# Designing a minibinder for a pentapeptide repeat protein

The target is a pentapeptide repeat-containing protein from Desulfovibrionaceae.

Target sequence: MIWEAGDVCEGAVYDQLVCDEDIEEVSFTLCVFRNCSFQSCRFVDCVFDDCEFIQCNLSLVEFLRPILSDVRFVDSKMVGLDWSRILGFVAATVEGCIMRDNVFMNMNLTKKQFTSCDLSGSTFSNTKLNHTVFDDCDLSQCQFHQTDLRFANFATSRNYFIKAESNRLGKTVFSLPEATSLLANLDIVLE

Starting binder sequence: GLSEEEQEALVQLARDIIENGKIITDEELFKIGDLFNEIPEMTDEQIDLYSALIKHRIKQRKQ

This is the structural model for those sequences.
């Protein structure tokens, strides 16, 4: 057992750690997790402040009542995560991450940036994406339901399919020819 | 979504907590976070304020 409830970890660097147990009531400040695996772990009542996750496997992690502040996720595998109740995610950095099958429900992600992420199969539901930038992201099979996409930017992203009837568009930025995918659902033929 | 009046009240509450060093619980922080989720088209100032509030609570927990 690496951590005990109530532990305060400051400035630690965890390298190649493999953890398969629940972590409860631990506060991490200025910590770096490098090449670590927390696959299917649960973080319960944990705080991550000024932390970085670099080349980590966080797939299927469950965060229960987390607090995140100034957290960076870089080049990490984060498949099957539900962000819907995570405080501070809007301000987190996500860059170069595999974020397949993630869930973003009832969230306010105004001005959020996703950079070079594989978001394939993820769902955005009842979520504010105003001015959100998807920079160099793979959005194949993403579902957007009841989202506010006014001023969202998809210009450098690919494979998106957005059903206009259930989403709010306005000044939404798309690239050509990728934008023509928005018409595929209209039973028309594009030459 | 929050009305303009409700947004102003929320902003003032968050400012008061931070500026006057008020002690809040994690539960109160989560409730405030739920209200920030309802702000249509958050401004840069509102996002920064929300982030500062989270940081305020974290700093408070260390004491």
């Amino acid at each position: 057992m690496i951590w005990e409830a109530g532990d305060v970890c400051e400035g630690a660097v965890y390298d190649q750690l493999v953890c398969d147990e629940d972590i409860e009531e631990v506060s991490f400040t200025l910590c770096v997790f490098r090449n670590c695996s927390f696959q299917s772990c649960r973080f319960v009542d944990c705080v991550f402040d000024d932390c970085e996750f670099i080349q980590c496997n966080l797939s299927l992690v469950e965060f229960l009542r987390p607090i995140l502040s100034d957290v960076r996720f870089v080049d990490s595998k984060m498949v099957g995560l539900d962000w819907s109740r995570i405080l501070g995610f809007v301000a987190a950095t996500v860059e170069g991450c595999i974020m397949r099958d993630n869930v973003f429900m009832n969230m306010n992600l105004t001005k959020k940036q996703f950079t070079s992420c594989d978001l394939s199969g993820s769902t955005f539901s009842n979520t504010k994406l105003n001015h959100t930038v998807f920079d160099d992201c793979d959005l194949s099979q993403c579902q957007f339901h009841q989202t506010d996409l006014r001023f969202a930017n998809f210009a450098t992203s690919r494979n998106y399919f957005i059903k206009a009837e259930s989403n709010r568009l306005g000044k939404t930025v798309f690239s050509l020819p990728e934008a023509t995918s928005l018409l595929a659902n209209l039973d028309i033929v594009l030459e | 979504g929050l009305s303009e009046e409700e947004q102003e009240a929320l902003v003032q509450l968050a400012r008061d907590i931070i500026e006057n060093g008020k002690i809040i619980t994690d539960e109160e922080l989560f409730k405030i976070g739920d209200l920030f989720n309802e702000i249509p088209e958050m401004t840069d100032e509102q996002i920064d304020l929300y982030s500062a509030l989270i940081k305020h609570r974290i700093k408070q927990r260390k004491q």

All structures here are models, and the effects on binding are estimates that no experiment has tested.

## 1. E38D and R61L

Q: In the starting binder, the first parent, E38 on helix 2 grazes target K128, and R61 on helix 3 rests on target V47. What do E38D and R61L do?

A: The mutant underperforms in silico and is dropped. D38 still grazes K128, but L61 hardly reaches V47. The shorter leucine may lose packing that arginine's long stem supplies, though either substitution could be responsible.

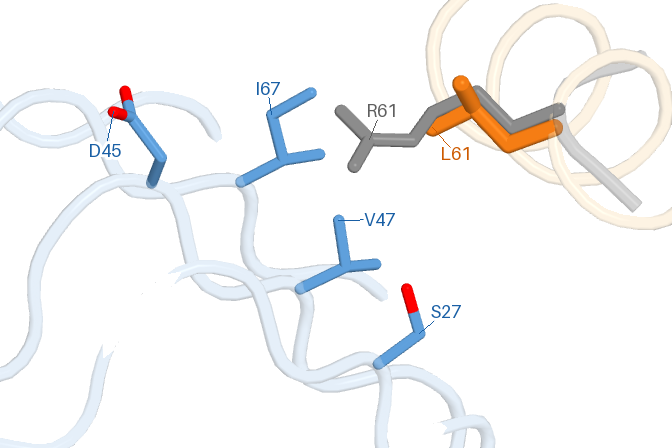
R61L near target S27, D45, V47 and I67, with the old side chain gray, the new one orange and target residues blue. Here and below, any dashes link polar atoms that lie close in one sampled model; only those that persist from model to model count as bonds in the text.

## 2. E38W and K55G

Q: Binder E38 only brushes target K128, while K55 on helix 3 forms salt bridges with target D49, D50 and D70 and a hydrogen bond with S69. How do E38W and K55G fare?

A: Together they underperform in silico, so the parent stays. W38 skims target N126, and G55 makes no lasting contact. Removing the positive charge from an acidic cluster is a likely cost, and glycine may also loosen the helix.

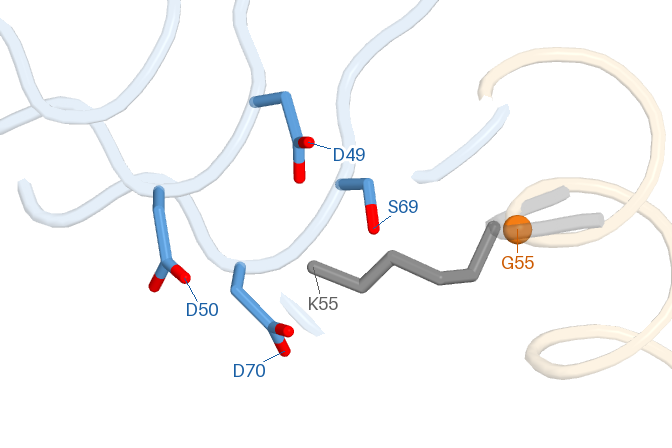
K55G beside target D49, D50, S69 and D70.

## 3. L29I and K55T

Q: Binder L29 on helix 2 lies against target L87, and K55 pairs with the target's acidic cluster. What follows from L29I and K55T?

A: This mutant underperforms by a wide margin in silico and is discarded. It cannot be placed reliably on the target, so its contacts are unknown. Threonine lacks lysine's reach and charge, and both new side chains branch near the backbone, which may strain the helices.

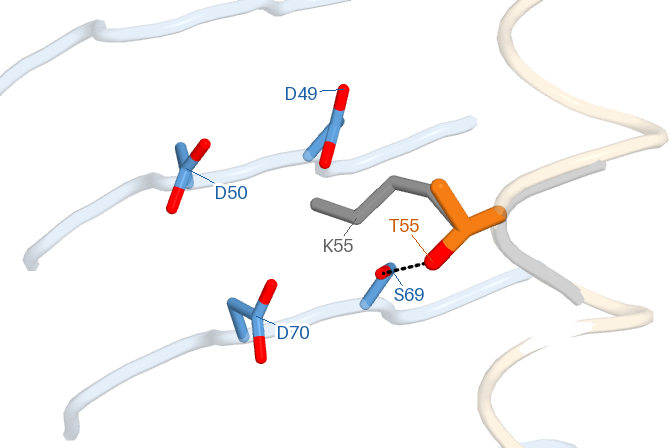
K55T with target D49, D50, S69 and D70.

## 4. F36M

Q: Binder F36 on helix 2 hydrogen-bonds through its backbone to target N108. What does F36M do alone?

A: It underperforms in silico, and phenylalanine is retained. M36 makes only glancing contact with N108. Since the original bond comes from the backbone, the ring may help indirectly by holding this stretch in position.

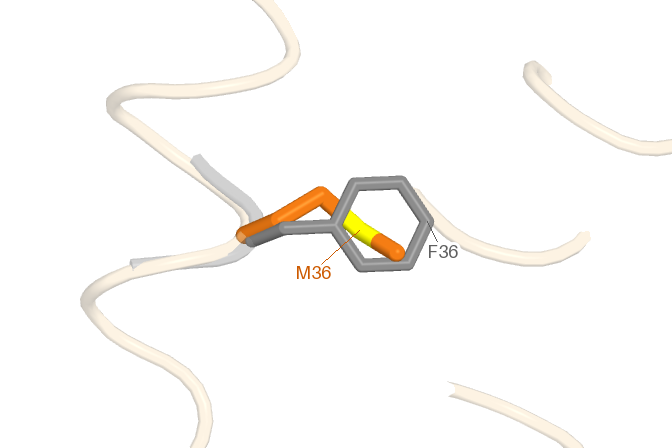
F36M, with no target residue near enough to draw.

## 5. L29E and I39V

Q: Binder L29 leans on target L87, and the backbone of loop residue I39 hydrogen-bonds to target N108. What happens with L29E and I39V?

A: In silico, the mutant greatly underperforms the parent, which stays. No trustworthy arrangement of the complex emerges. Placing a charged glutamate against hydrophobic L87 is a plausible cause, though this pair does not isolate it.

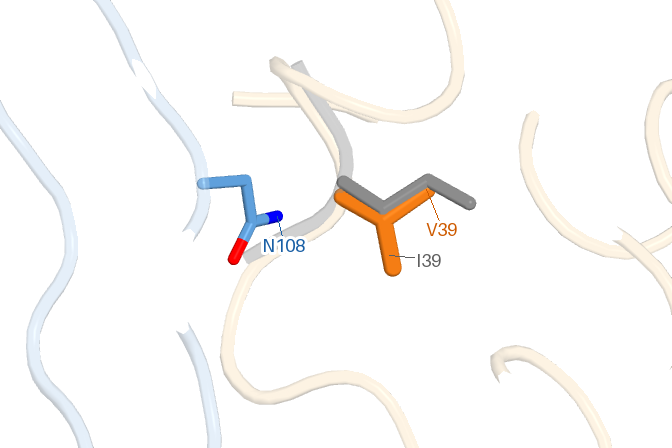
I39V next to target N108.

## 6. E38R and M42I

Q: Binder E38 is at the fringe of target K128, and loop residue M42 lies across target N108 and T110. What comes of E38R and M42I?

A: The pair underperforms in silico and is set aside. R38 has no stable contact, and I42 keeps only T110. Binder F36 and N37 also lose their backbone hydrogen bonds to target N108 and K128, respectively. Flexible methionine may seat this region better than branched isoleucine.

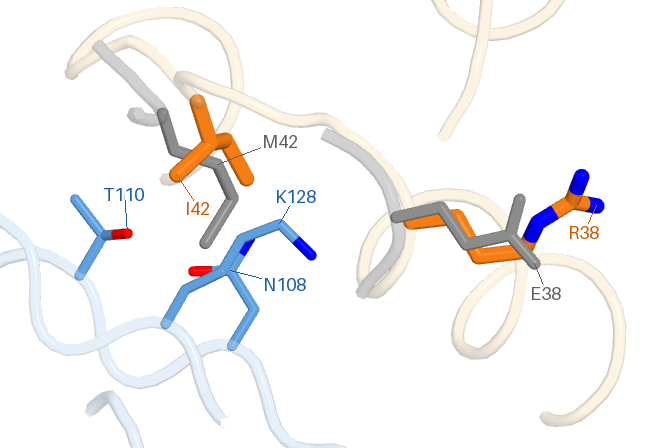
M42I and E38R with target N108, T110 and K128.

## 7. S51E

Q: Binder S51 on helix 3 scarcely reaches target A91. What is the effect of S51E?

A: The mutant outperforms in silico and becomes the parent. E51 packs against A91, and binder K55 adds packing on target S69. This lone substitution earns the credit, probably because the longer side chain spans a gap that serine leaves open.

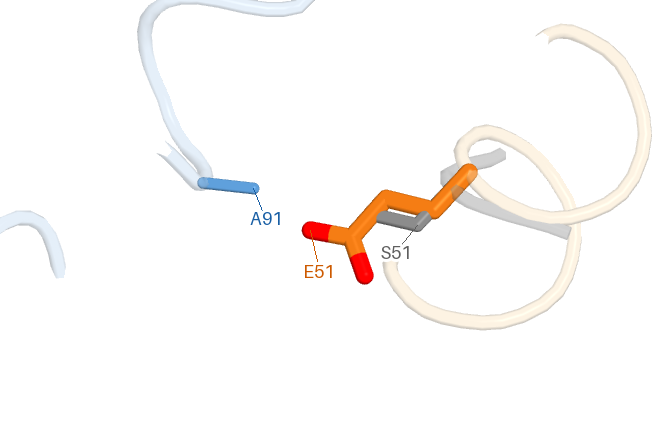
S51E beside target A91.

## 8. E38G and I58F

Q: Binder E38 grazes target K128, while I58 on helix 3 nestles among target V47, D49 and I67. How does a mutant with E38G and I58F compare?

A: It underperforms heavily in silico and is not kept. The model finds no dependable placement for it. Phenylalanine may be too bulky for the site isoleucine fills, and glycine may destabilize helix 2.

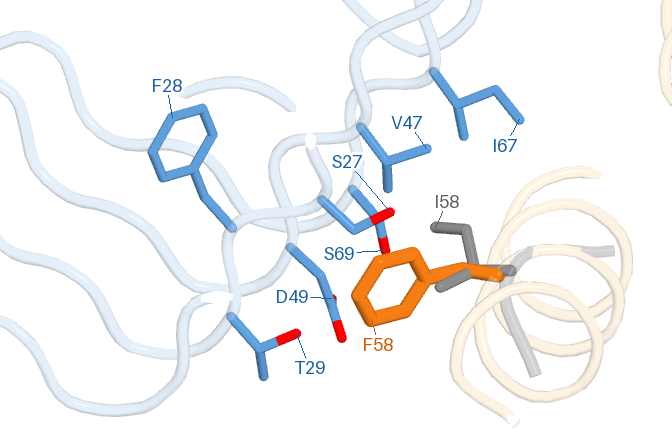
I58F among target S27, F28, T29, V47, D49, I67 and S69.

## 9. I47L and I54R

Q: On binder helix 3, I47 rests on target K111, and I54 lightly touches target I67, L68, S69 and G88. What do I47L and I54R change?

A: Together they outperform in silico, and both are carried forward. L47 reaches target V90 as well as K111. R54 packs against target L87 and G88 and hydrogen-bonds to the L68 backbone. Arginine seems suited here, offering a nonpolar stem and a tip that donates hydrogen bonds, but the credit cannot be divided.

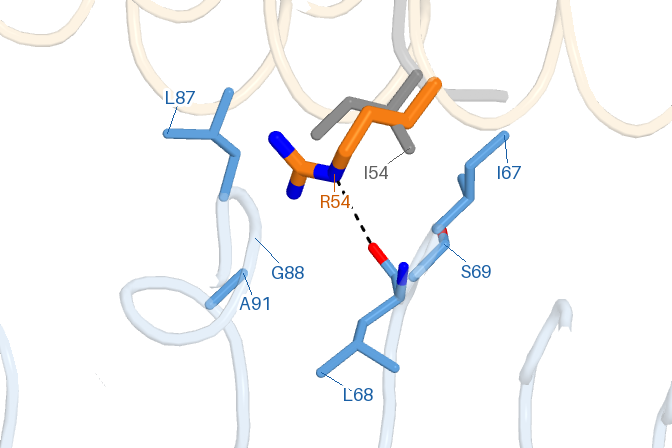
I54R with target I67, L68, S69, L87, G88 and A91.

## 10. I39F and E51Y

Q: Binder I39 makes a backbone hydrogen bond to target N108. Binder E51 now hydrogen-bonds to target S69 and the D70 backbone, close to D70's like charge. What results from I39F and E51Y?

A: The mutant underperforms sharply in silico, leaving the parent in place. Without a reliable model of the complex, contacts cannot explain why. Either aromatic ring might crowd its surroundings, and tyrosine may not reproduce glutamate's hydrogen bonds.

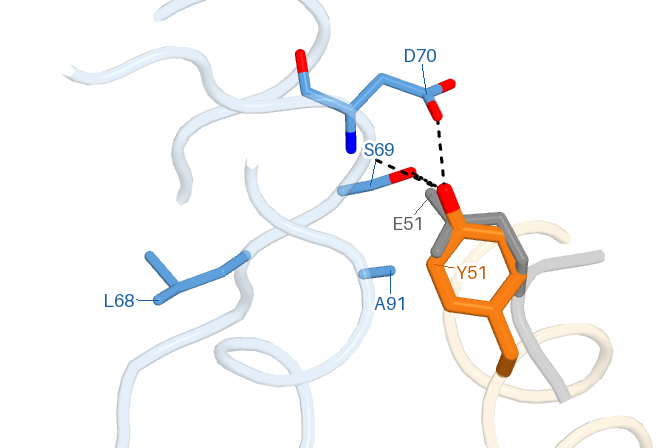
E51Y near target L68, S69, D70 and A91.

## 11. Y50I and E51D

Q: On binder helix 3, Y50 skims target L87 and G88, and E51 engages target S69 and the D70 backbone. What about Y50I with E51D?

A: The mutant roughly matches the parent in silico and is not adopted. I50 has no persistent contact. D51 keeps the S69 hydrogen bond and remains near D70's charge, but loses the backbone bond. Neither that bond nor the tyrosine ring appears essential.

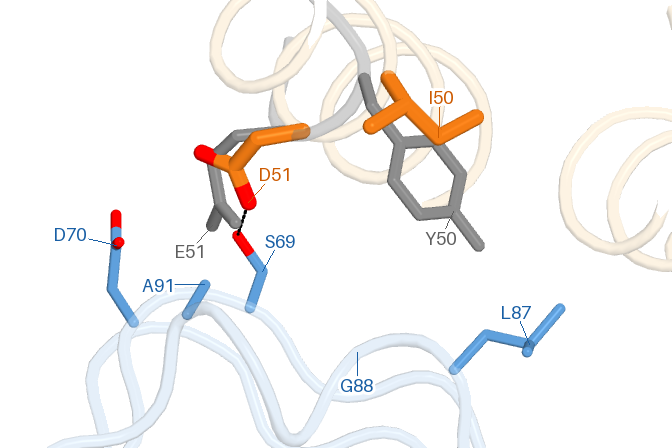
E51D and Y50I with target S69, D70, L87, G88 and A91.

## 12. E41I and K62R

Q: In the binder's loops, E41 touches target N130 and forms a salt bridge with R150, while K62 hydrogen-bonds to target T29. How do E41I and K62R perform?

A: They underperform in silico, and neither is kept. The binder shifts, with I41 against target N126 and K128 and R62 in a salt bridge with target D49. Losing the R150 charge pair may release an anchor for the central loop.

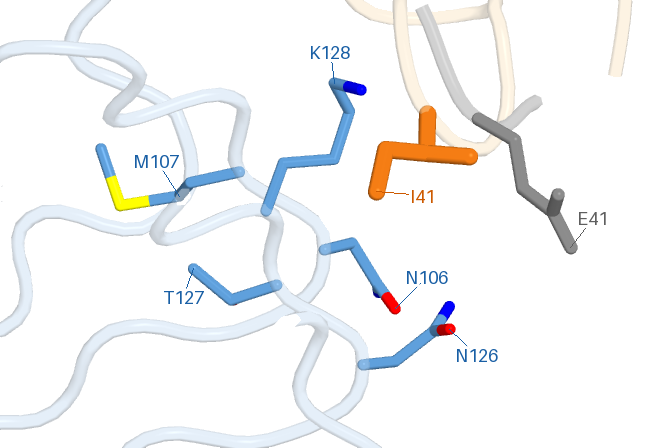
E41I near target N106, M107, N126, T127 and K128, with the old binder overlaid on the new pose.

## 13. L29V and Y50H

Q: In this parent, binder L29 sits against target I67, and Y50 brushes target L87 and G88. Where do L29V and Y50H lead?

A: The mutant underperforms severely in silico and is rejected. V29 loses steady contact, and H50 only grazes target L87 and V90. Binder L47 also leaves V90, and binder K55 loses its hydrogen bond to target S69. Valine is probably too short, although the more polar histidine may also unsettle helix 3.

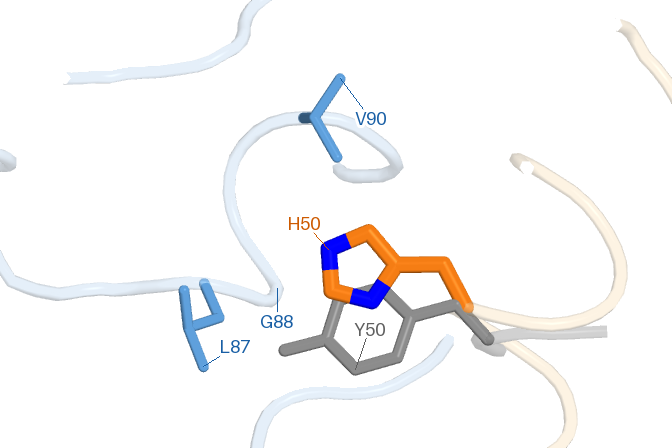
Y50H beside target L87, G88 and V90.

## 14. G1D and I39V

Q: The binder's N-terminal G1 has no lasting target contact, and I39 bonds through its backbone to target N108. What happens with G1D and I39V?

A: This mutant outperforms in silico and takes over as parent. D1 forms a salt bridge with target K128, V39 preserves the N108 bond, and binder E41 adds packing on target R150, though binder N37 loses some contacts. The new charge pair may explain the gain. Valine's acceptance here also points toward L29E as the problem in mutant 5.

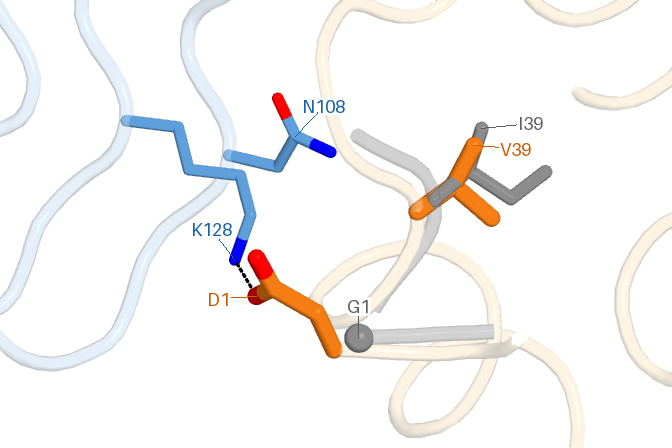
I39V and G1D with target N108 and K128.

## 15. L47A and K55V

Q: Binder L47 contacts target V90 and K111, and K55 engages target D49, D50, S69 and D70. What do L47A and K55V yield?

A: In silico they underperform by a large margin, so the parent stands. The binder's placement becomes uncertain. Alanine probably gives up hydrophobic packing, while valine cannot supply lysine's salt bridges.

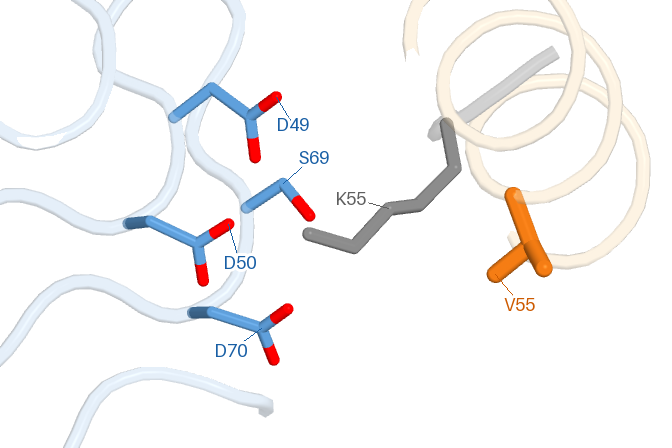
K55V facing target D49, D50, S69 and D70.

## 16. G33W and N37Q

Q: On binder helix 2, G33 just grazes target L87. Binder N37 packs against target N108, hydrogen-bonds to its backbone, and uses its own backbone to bond with target K128. How do G33W and N37Q fare?

A: The mutant underperforms in silico and is dropped. W33 lies against target R85 and L87, while Q37 keeps the hydrogen bonds but loses the N108 packing. The contacts do not clearly explain the result, though asparagine may fit more snugly.

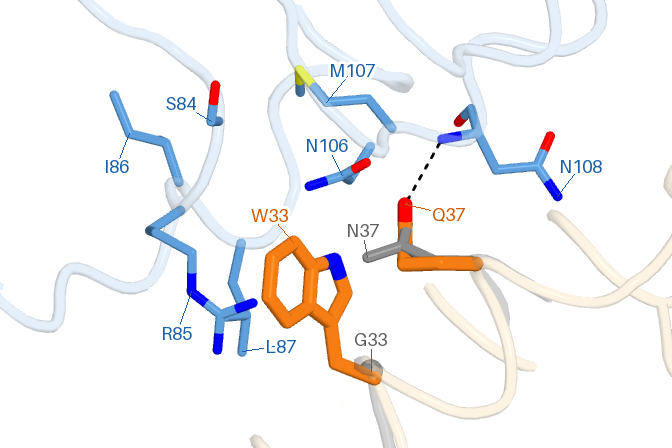
N37Q and G33W with target S84, R85, I86, L87, N106, M107 and N108.

## 17. E41Q and R54Q

Q: Binder E41 contacts target N130 and forms a salt bridge with R150. Binder R54 lies along target I67, L87 and G88 and bonds to the L68 backbone. What follows from E41Q and R54Q?

A: The pair underperforms in silico, and the parent is retained. Q41 keeps N130 but loses R150, and Q54 keeps only the L68 bond. Binder L29 and F30 also lose contact with L87. Glutamine apparently replaces neither glutamate's charge nor arginine's packing, though their separate costs are unknown.

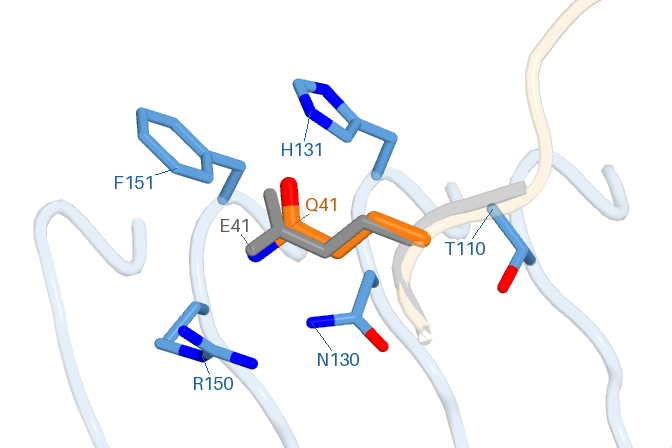
E41Q near target T110, N130, H131, R150 and F151.

## What the predictions favor

The best design overall is mutant 14, which carries G1D, I39V, I47L, S51E and I54R and far outperforms the starting binder in silico.

Final binder sequence: DLSEEEQEALVQLARDIIENGKIITDEELFKIGDLFNEVPEMTDEQLDLYEALRKHRIKQRKQ

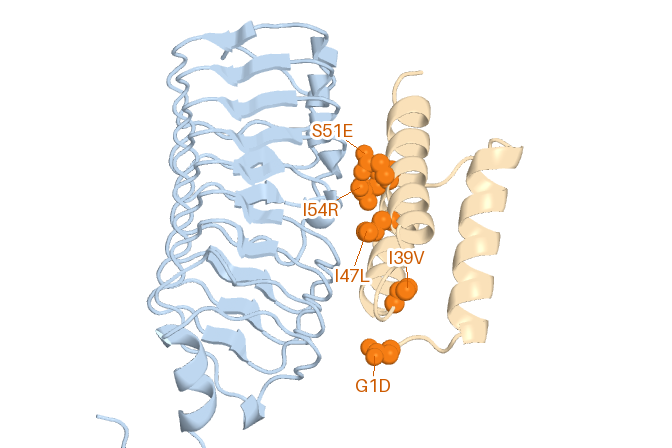
The final complex, with the target pale blue, the binder pale orange and side chains that differ from the start as orange spheres.

The predictions favor charges matched to each part of the target. Binder K55 meets the acidic cluster of target D49, D50 and D70, with binder K62 also reaching D49. Acidic binder residues D1, E41 and D44 pair with target K128, R150 and K111, respectively.

They also favor well-fitted nonpolar side chains: binder L29 and F30 around target L87, L47 against target V90 and K111, I58 against target V47 and I67, and M42 across target N108 and T110. Glutamate at binder position 51, the only substitution shown to help alone, hydrogen-bonds to target S69, and aspartate seems tolerated. Arginine at 54 combines packing with a bond to the target backbone, while binder F36, N37 and V39 hold target N108 through hydrogen bonds.

Most substitutions come in pairs, so individual blame is tentative. Still, the predictions argue against removing the charge at binder positions 41 or 55, shortening or charging L29, replacing F36 with methionine, and placing aromatic rings at 39, 51 or 58.